# Substitutions in an antibody against a thioredoxin family protein

A cysteine from the fold's characteristic CXXC motif was the most distinctive residue of the site on this target, a thioredoxin family protein from the Bacillus cereus group.

Target sequence: MIQIIDFYRDGCEPCNKLSVELDKVKEAYGDKVVIDKINAETHPDIAAAHGIMGVPVIKMYVGEEVVYQGKGYHPYELLEAKIEENL

Starting antibody Fv: VH: EVQLVESGGGLVQPGGSLRLSCAASGFTLSDYEMHWVRQAPGKGLEWVAYIDADLGTISYADSVKGRFTISADTSKNTAYLQMNSLRAEDTAVYYCARDGGYDDDGGEYYPTYDLEYWGQGTLVTVSS VL: DIQMTQSPSSLSASVGDRVTITCRASQSVANFLAWYQQKPGKAPKLLIYSADKLQSGVPSRFSGSRSGTDFTLTISSLQPEDFATYYCQQSISSPLTFGQGTKVEIK

Backbone model:
Amino acid sequence: MIQIIDFYRDGCEPCNKLSVELDKVKEAYGDKVVIDKINAETHPDIAAAHGIMGVPVIKMYVGEEVVYQGKGYHPYELLEAKIEENL
Amino acid sequence: EVQLVESGGGLVQPGGSLRLSCAASGFTLSDYEMHWVRQAPGKGLEWVAYIDADLGTISYADSVKGRFTISADTSKNTAYLQMNSLRAEDTAVYYCARDGGYDDDGGEYYPTYDLEYWGQGTLVTVSS
Amino acid sequence: DIQMTQSPSSLSASVGDRVTITCRASQSVANFLAWYQQKPGKAPKLLIYSADKLQSGVPSRFSGSRSGTDFTLTISSLQPEDFATYYCQQSISSPLTFGQGTKVEIK
């Protein structure tokens, strides 16, 4: 099972586009993927602990291990590729 | 003007070590992925490794895992490739390259990991 | 690993000819495919990124296209300076992989 954290903020257009792509991921992968969204503006302590300097940022975990980090918009096909590398 | 200048190549015996440097100018290294790509004499291109110094992400080709280490010093705007346990098949010109980067100001599409800028390369020869 | 298979491995053509080089991915790479030109003794130069987008400063006679996992680099009217080796490269997943190259020789 892969856990995905999506760091975003309100009023962020690329964050909104990424959210649409993550919805496709959830539909395609079901229980194989858990997606958590963290508003970096309202949770600056969590963002700082993860070293988040800007949004959007994706982090993917297998257990406690970070297996992928990426910044900016990700189309579904890129997200799929990174998920498949770690299933 | 974006420039990448590799250095540190040379002749080394099998089992030896070299450290390659890629000095970057005209951009901030931590804003981009930095890649190493090699080309054996008369052969095609082979990707070796990349680093995103901002996120701390690193990846290696299977052929170099455990022997090579990519790193970056953002204060010197320089990427490095530490090559250990060198073999004859590591003989190549080593290029550093920078990707196309991320759209600024919240663009709609993340640029692909294409290699937009390349250095001139540094020759590594592994020979007894 | 995603294998990138280029064809042909080499070709000879005359100035003014239309040249087509193909690259097939062993699995989907979406649009994460780039084309590079390399002249002897020089670093590669990016021509096409995202499958069909022309890099700044590259002549418009170069174009790229995608059909599924098949990608095409086209030179619409070959010029003497186009003598080079051409490589495709997928960038969707590690390890990043290049095609074996296509050497274009001018008759």
């Amino acid at each position: 099972m892969i856990q995905i954290i999506d760091f975003y903020r309100d009023g962020c257009e690329p964050c909104n586009k990424l959210s649409v792509e993550l919805d496709k991921v959830k539909e395609a992968y079901g229980d194989k993927v858990v997606i958590d969204k963290i508003n970096a503006e309202t949770h600056p302590d969590i963002a700082a602990a993860h070293g988040i300097m800007g949004v959007p940022v994706i982090k993917m975990y297998v257990g406690e291990e970070v297996v992928y980090q990426g910044k900016g918009y990700h189309p579904y096909e890129l997200l799929e590729a990174k998920i498949e590398e770690n299933l | 003007e974006v420039q990448l200048v590799e250095s540190g190549g040379g002749l080394v015996q099998p089992g030896g070590s070299l450290r390659l440097s890629c000095a970057a100018s005209g951009f901030t290294l931590s804003d981009y992925e930095m890649h190493w790509v090699r080309q054996a004499p008369g052969k095609g291109l082979e990707w070796v490794a990349y680093i995103d110094a901002d996120l701390g992400t690193i990846s290696y080709a299977d052929s170099v895992k455990g022997r090579f280490t990519i790193s970056a010093d953002t204060s010197k705007n320089t990427a490095y490739l530490q090559m250990n346990s060198l073999r004859a098949e590591d003989t190549a010109v080593y290029y550093c390259a920078r990707d196309g980067g991320y759209d600024d100001d919240g663009g709609e599409y993340y640029p692909t990991y294409d290699l937009e800028y390349w250095g001139q390369g540094t020759l590594v020869t592994v020979s007894s | 690993d995603i294998q990138m298979t280029q064809s042909p491995s080499s070709l000879s053509a005359s100035v003014g000819d239309r040249v087509t080089i193909t690259c097939r991915a062993s699995q989907s790479v979406a649009n994460f495919l780039a084309w590079y030109q390399q002249k002897p003794g020089k670093a590669p130069k990016l021509l096409i990124y995202s499958a069909d987008k022309l890099q700044s400063g590259v002549p418009s006679r170069f174009s790229g296209s995608r059909s599924g996992t098949d990608f095409t680099l086209t030179i619409s009217s070959l010029q003497p300076e186009d003598f080079a080796t051409y490589y495709c490269q997928q960038s969707i997943s590690s390890p990043l992989t290049f095609g074996q190259g296509t050497k274009v020789e001018i008759k």

Every structure and effect on binding described here came from computation, not experiment. Residues are numbered sequentially along each chain. Each design was compared with the working design, the best so far, and its substitutions were carried forward only where stated.

1. With phenylalanine in place of heavy Tyr102 (CDR-H3) and glycine in place of light Ile92 (CDR-L3), the antibody was predicted to bind less tightly. Tyr102 had only grazed the target, whereas Ile92 had rested against target Glu77, Leu78 and Ala81. Glycine cannot supply that packing, a plausible cost, though no reliable pose emerged.

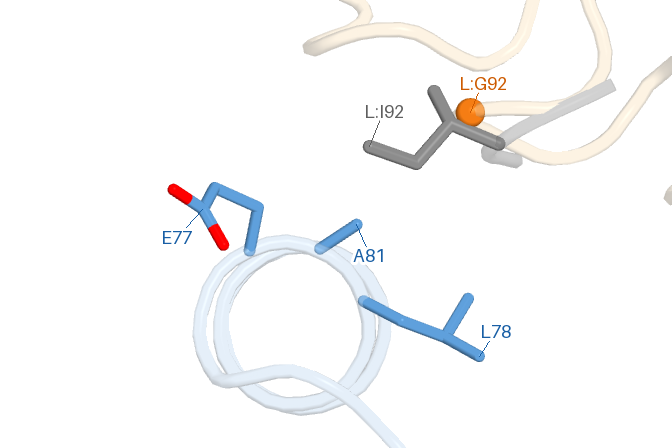
Glycine in place of light Ile92, with the old residue gray, the new orange, and target Glu77, Leu78 and Ala81 blue. Dashes in these pictures mark polar contacts in a single prediction; the description keeps to bonds found in a majority of the models.

2. Proline in place of heavy Asp54 (CDR-H2) and phenylalanine in place of heavy Tyr109 (CDR-H3) were a predicted setback. Asp54 had formed a salt bridge with target Lys71, while Tyr109 had merely brushed target Tyr73. The new pose was uncertain, but uncharged proline could not have kept the bridge.

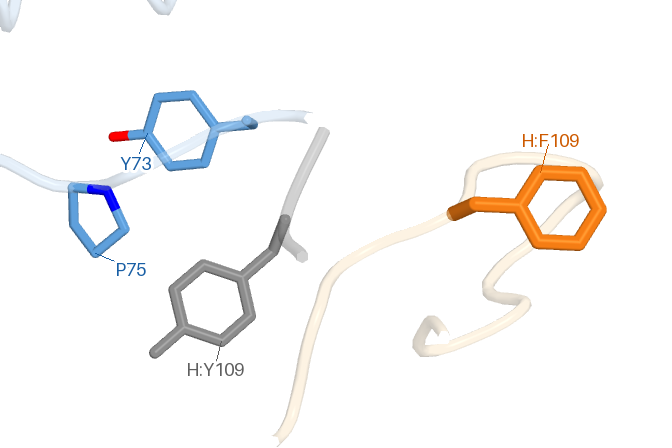
Phenylalanine in place of heavy Tyr109, with target Tyr73 and Pro75.

3. Glutamine, tryptophan, threonine and valine in place of heavy Asp54, Leu55, Tyr109 and Tyr113, respectively, weakened predicted binding. Leu55 had lain along target Gln69 to Lys71, and Tyr113 had hydrogen-bonded to target Tyr68. With the salt bridge also removed and no dependable pose, no single cause stood out.

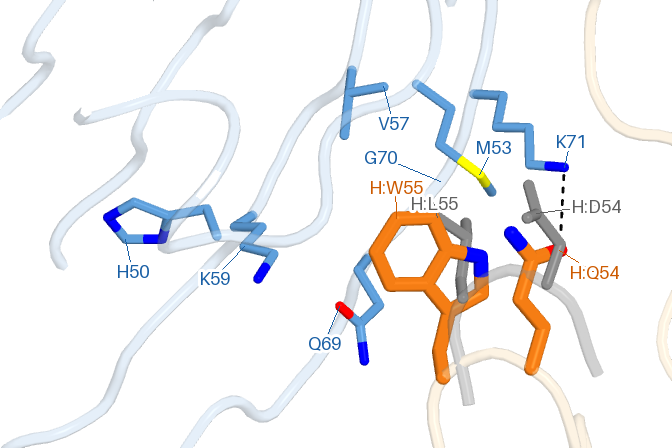
Tryptophan and glutamine in place of heavy Leu55 and Asp54, with target Gln69, Gly70 and Lys71.

4. The design with valine in place of heavy Asp54 and glycine in place of heavy Leu55 was modelled as an impaired binder. Its placement was unresolved. Removing the charge facing target Lys71 may have mattered, as may glycine's added flexibility in CDR-H2.

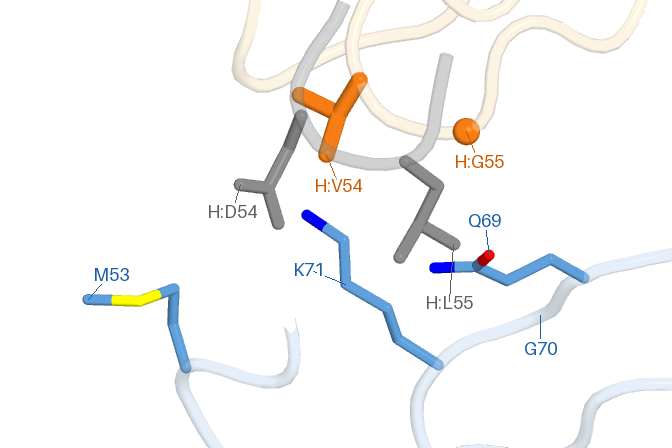
Glycine and valine in place of heavy Leu55 and Asp54, with target Met53, Gln69 and Lys71.

5. Given tyrosine in place of heavy Asp52 (CDR-H2) and tryptophan in place of light Phe32 (CDR-L1), the antibody was expected to bind far less tightly. Asp52 had scarcely reached target Lys71, but Phe32 had sat against target Pro75 and Leu78. A larger ring perhaps crowded this nonpolar patch, although no trustworthy pose showed it.

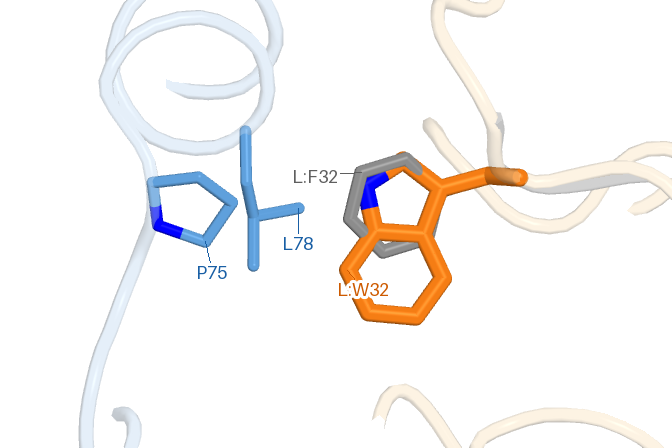
Tryptophan in place of light Phe32, with target Pro75 and Leu78.

6. Aspartate in place of heavy Glu108 and proline in place of heavy Tyr109 amounted to a roughly neutral change in the prediction. Glu108 had skimmed target Glu13, whereas Asp108 formed a salt bridge with target Lys17. Proline, like tyrosine, only brushed target Tyr73. Light Phe32 and Ile92 lost some packing, possibly offsetting the new bridge.

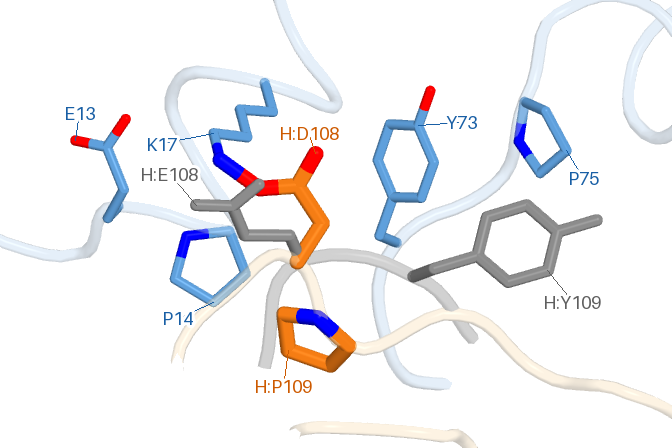
Proline and aspartate in place of heavy Tyr109 and Glu108, with target Glu13, Lys17 and Tyr73.

7. Glutamine in place of heavy Leu55 and asparagine in place of heavy Tyr110 (CDR-H3) made computed binding weaker. The complex could not be modelled reliably. Tyr110 had leaned on target Tyr73, and a small amide was probably a poor replacement for that aromatic contact.

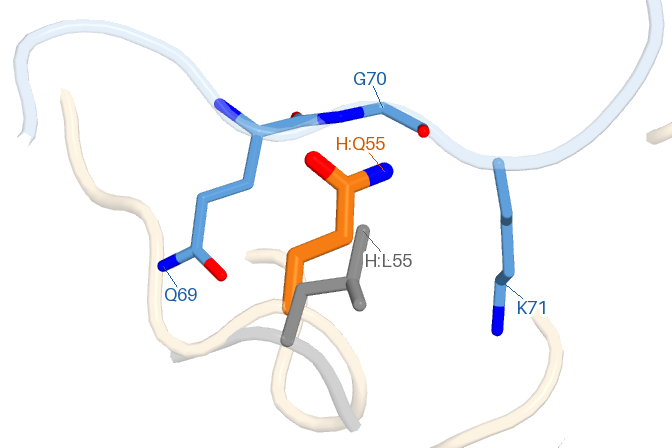
Glutamine in place of heavy Leu55, with target Gln69, Gly70 and Lys71.

8. Methionine and valine in place of heavy Tyr109 and Tyr113, with tryptophan and asparagine in place of light Phe32 and Ile92, gave a severely impaired binder by prediction. No clear pose emerged. Tyr113, Phe32 and Ile92 had all touched target Leu78, so its hydrophobic cover may have been disrupted.

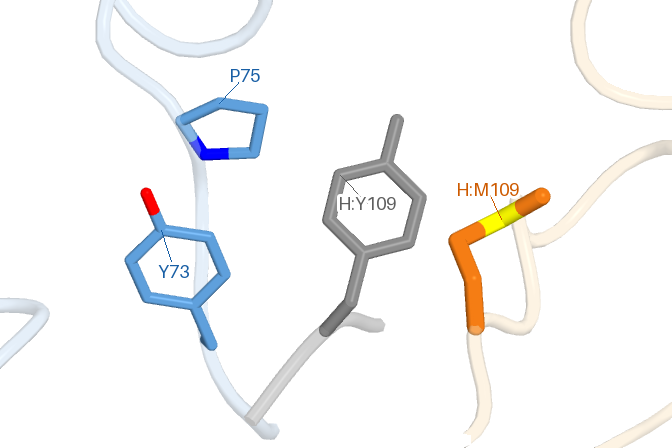
Methionine in place of heavy Tyr109, with target Tyr73 and Pro75.

9. With proline in place of heavy Thr57 (CDR-H2) and aspartate in place of light Ser93 (CDR-L3), predicted binding was much looser. Their marginal earlier contacts, Thr57 with target Gln69 and Ser93 with target Lys82 and Glu85, explained little, and the new pose was doubtful. Loop strain or repulsion from Glu85 was possible.

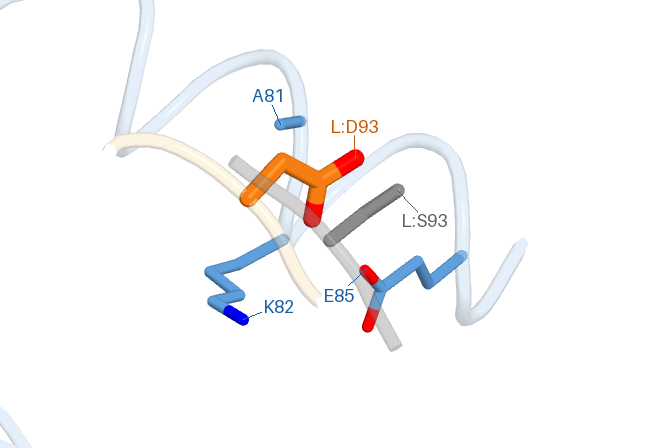
Aspartate in place of light Ser93, with target Ala81, Lys82 and Glu85.

10. Glutamine in place of heavy Asp52 and alanine in place of heavy Leu55 were computed to be about neutral. Gln52 held no lasting contact. Ala55 still touched target Gln69 but lost leucine's backbone hydrogen bond and wider packing, suggesting that these were dispensable.

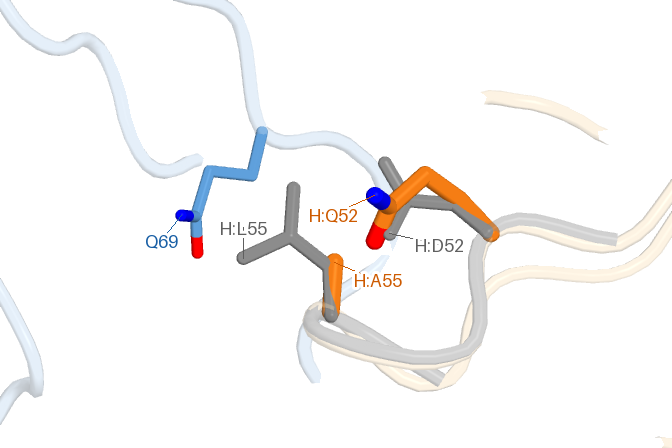
Alanine and glutamine in place of heavy Leu55 and Asp52, with target Gln69.

11. Valine in place of heavy Thr57 and tyrosine in place of light Ala30 (CDR-L1) strengthened predicted binding, and both entered the working design. Ala30 had met target Glu77, whereas Tyr30 lay against target Pro75. Val57 only grazed target Val67, and heavy Leu55 lost its backbone hydrogen bond. Aromatic rings pair well with proline, a possible explanation, although neither substitution was tested alone.

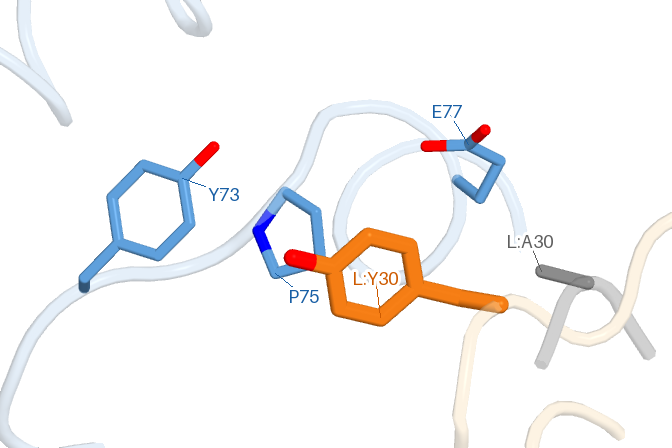
Tyrosine in place of light Ala30, with target Tyr73, Pro75 and Glu77.

12. The design carrying glycine in place of light Tyr30 and threonine in place of light Ser94 (CDR-L3) was predicted to be a poorer binder. Ser94 had made a backbone hydrogen bond to target Glu85. The new contacts were uncertain, but glycine left no ring to cover target Pro75.

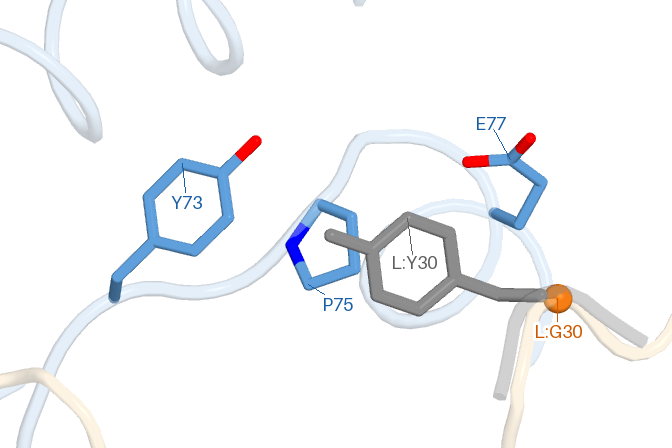
Glycine in place of light Tyr30, with target Tyr73, Pro75 and Glu77.

13. With valine, tryptophan and histidine in place of heavy Leu55, Tyr102 and Tyr113, plus threonine in place of light Ser94, the antibody was predicted to bind more tightly. The pose shifted. Where Tyr102 had touched target Gly70, the broader Trp102 covered target Gly54, Val55, Lys71 and Gly72. Heavy Val55 kept leucine's contact with target Val66 and exchanged Tyr68 for Gln69. His113 hydrogen-bonded to target Lys82 instead of Tyr68, and Thr94 added a hydrogen bond to target Glu85. All four joined the working design, their contributions unseparated.

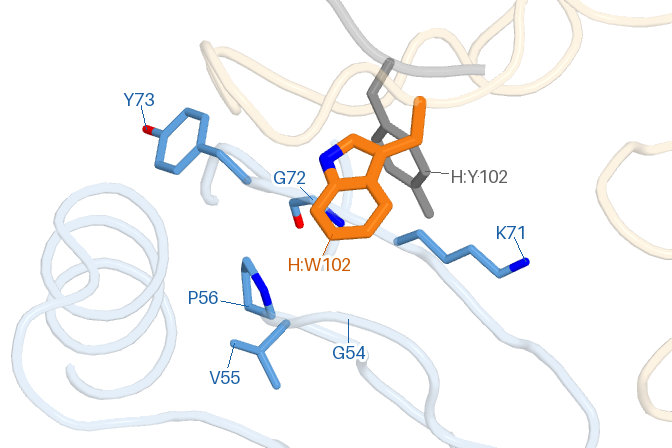
Tryptophan in place of heavy Tyr102, with target Gly54, Val55, Lys71 and Gly72.

14. Serine and phenylalanine in place of heavy Asp31 (CDR-H1) and Tyr110, with proline and glutamate in place of light Ile92 and Ser93, were a large predicted setback. Asp31 had brushed target Lys71, and Tyr110 had paired backbones with target Tyr73. No pose was convincing. Proline might have distorted CDR-L3 against the target helix, while glutamate risked repelling target Glu85.

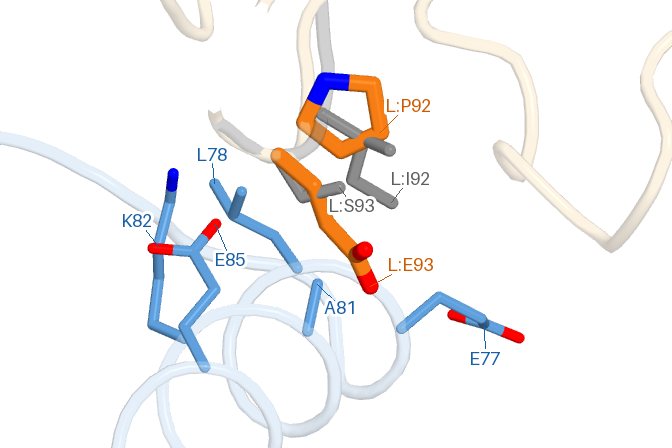
Proline and glutamate in place of light Ile92 and Ser93, with target Leu78, Lys82 and Glu85.

15. Valine in place of heavy Pro111 (CDR-H3) and tryptophan in place of light Leu96 (CDR-L3) made modelled binding far stronger, and both were kept. Pro111 had held no stable contact, but Val111 paired backbones with target Tyr73 and nestled against Tyr73, His74 and Leu78. As the pose shifted, heavy Gly107 paired backbones with target Val55, heavy Asp31 and Asp52 gained hydrogen bonds, and heavy Trp102 lost much of its packing. Valine has the backbone NH that proline lacks, which may have enabled this arrangement. Neither residue at light 96 steadily touched the target, though an indirect effect remained possible.

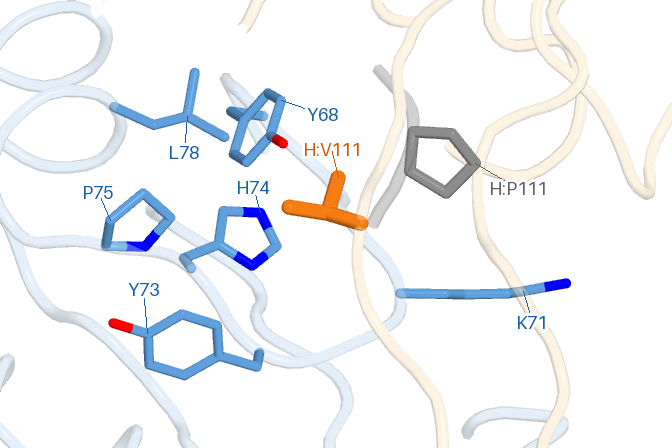
Valine in place of heavy Pro111, with target Tyr73, His74 and Leu78.

16. Serine in place of heavy Asp52, with tryptophan, tyrosine and glycine in place of light Tyr30, Phe32 and Ser93, yielded a greatly impaired binder in the model. Both new rings retained the earlier packing around target Pro75. Ser52 and Gly93, however, lost hydrogen bonds to target Gln69 and Glu85, respectively, which plausibly contributed.

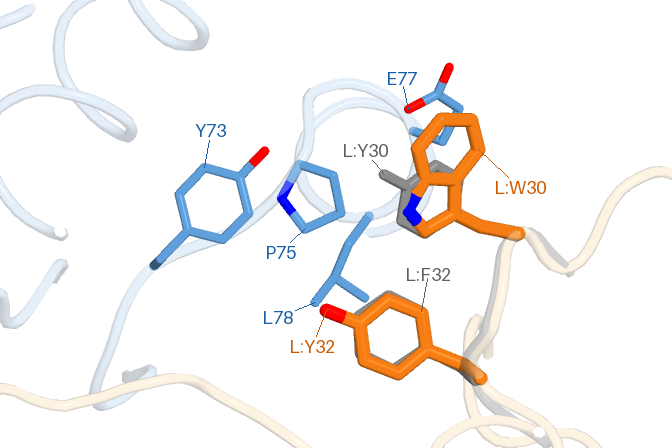
Tyrosine and tryptophan in place of light Phe32 and Tyr30, with target Pro75, Glu77 and Leu78.

17. With histidine in place of heavy Asp54 and arginine in place of heavy Gly106 (CDR-H3), the antibody was expected to bind much less tightly. His54 traded a hydrogen bond to target Gln69 for contact with target Gly51. Gly106 had grazed target Arg9, and its replacement found no steady partner. Bulk or like-charge repulsion may have displaced the loop, since heavy Gly107 and Glu108 lost contacts with target Val55 and Cys12.

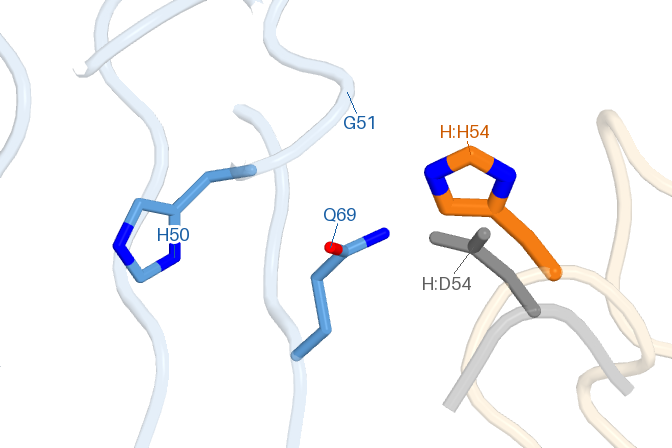
Histidine in place of heavy Asp54, with target His50, Gly51 and Gln69.

18. Serine and methionine in place of heavy Tyr109 and Tyr110, with leucine and histidine in place of light Tyr30 and Thr94, were a major computed setback. Tyr109 had by then engaged target Gly54, Val55, Lys71 and Tyr73, but serine kept only the backbone bond to Tyr73. Met110 lost target Pro14, His94 lost a hydrogen bond to target Glu85, and Leu30 preserved its contacts. The thinner CDR-H3 interface probably contributed.

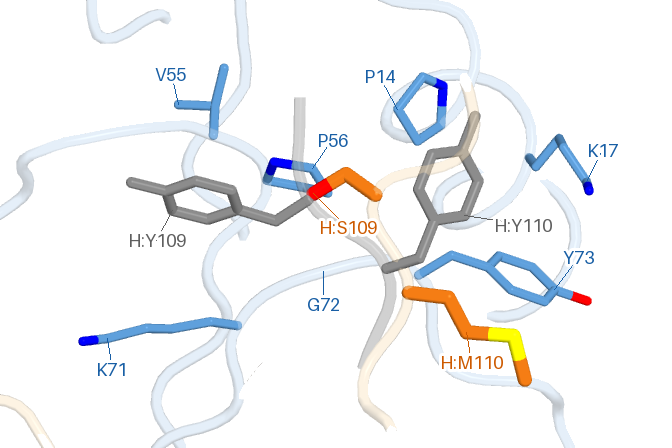
Serine and methionine in place of heavy Tyr109 and Tyr110, with target Pro14, Val55, Lys71 and Tyr73.

Design 15 was the best overall, with a confidently modelled interface and far better predicted binding than the start. It carried heavy Val55, Val57, Trp102, Val111 and His113, and light Tyr30, Thr94 and Trp96.

Final sequence: VH: EVQLVESGGGLVQPGGSLRLSCAASGFTLSDYEMHWVRQAPGKGLEWVAYIDADVGVISYADSVKGRFTISADTSKNTAYLQMNSLRAEDTAVYYCARDGGWDDDGGEYYVTHDLEYWGQGTLVTVSS VL: DIQMTQSPSSLSASVGDRVTITCRASQSVYNFLAWYQQKPGKAPKLLIYSADKLQSGVPSRFSGSRSGTDFTLTISSLQPEDFATYYCQQSISTPWTFGQGTKVEIK

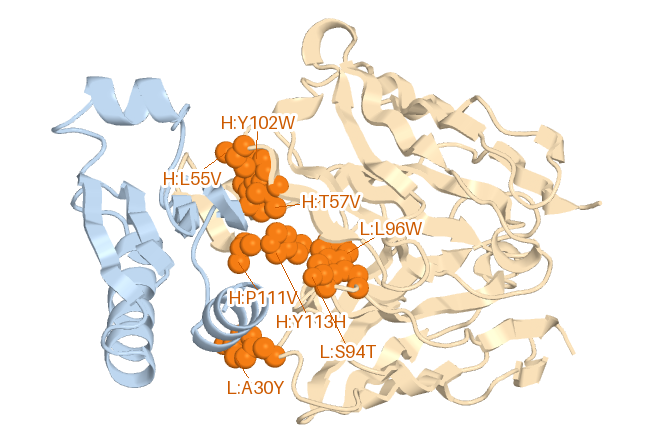
The whole final complex, with the target pale blue, the antibody pale orange and side chains that differ from the start as orange spheres.

The predictions favored a CDR-H3 whose backbone paired with target Val55 and Tyr73, with tyrosines at heavy 109 and 110, valine at 111, and an acidic residue at 108 facing target Arg9. In CDR-H2, they favored hydrogen-bonding aspartates at 52 and 54 for target Gln69, and compact hydrophobic residues at 55 and 57 for target Val66. On the light chain, they favored tyrosine at 30 and phenylalanine at 32 over target Pro75, isoleucine at 92 against target Leu78, and small hydroxyl side chains at 93 and 94 for target Glu85.

They disfavored replacing heavy Asp54, heavy Tyr110 or light Ile92, enlarging light Phe32, and putting an acid at light 93. Because substitutions always came in groups, each of these preferences remained an inference.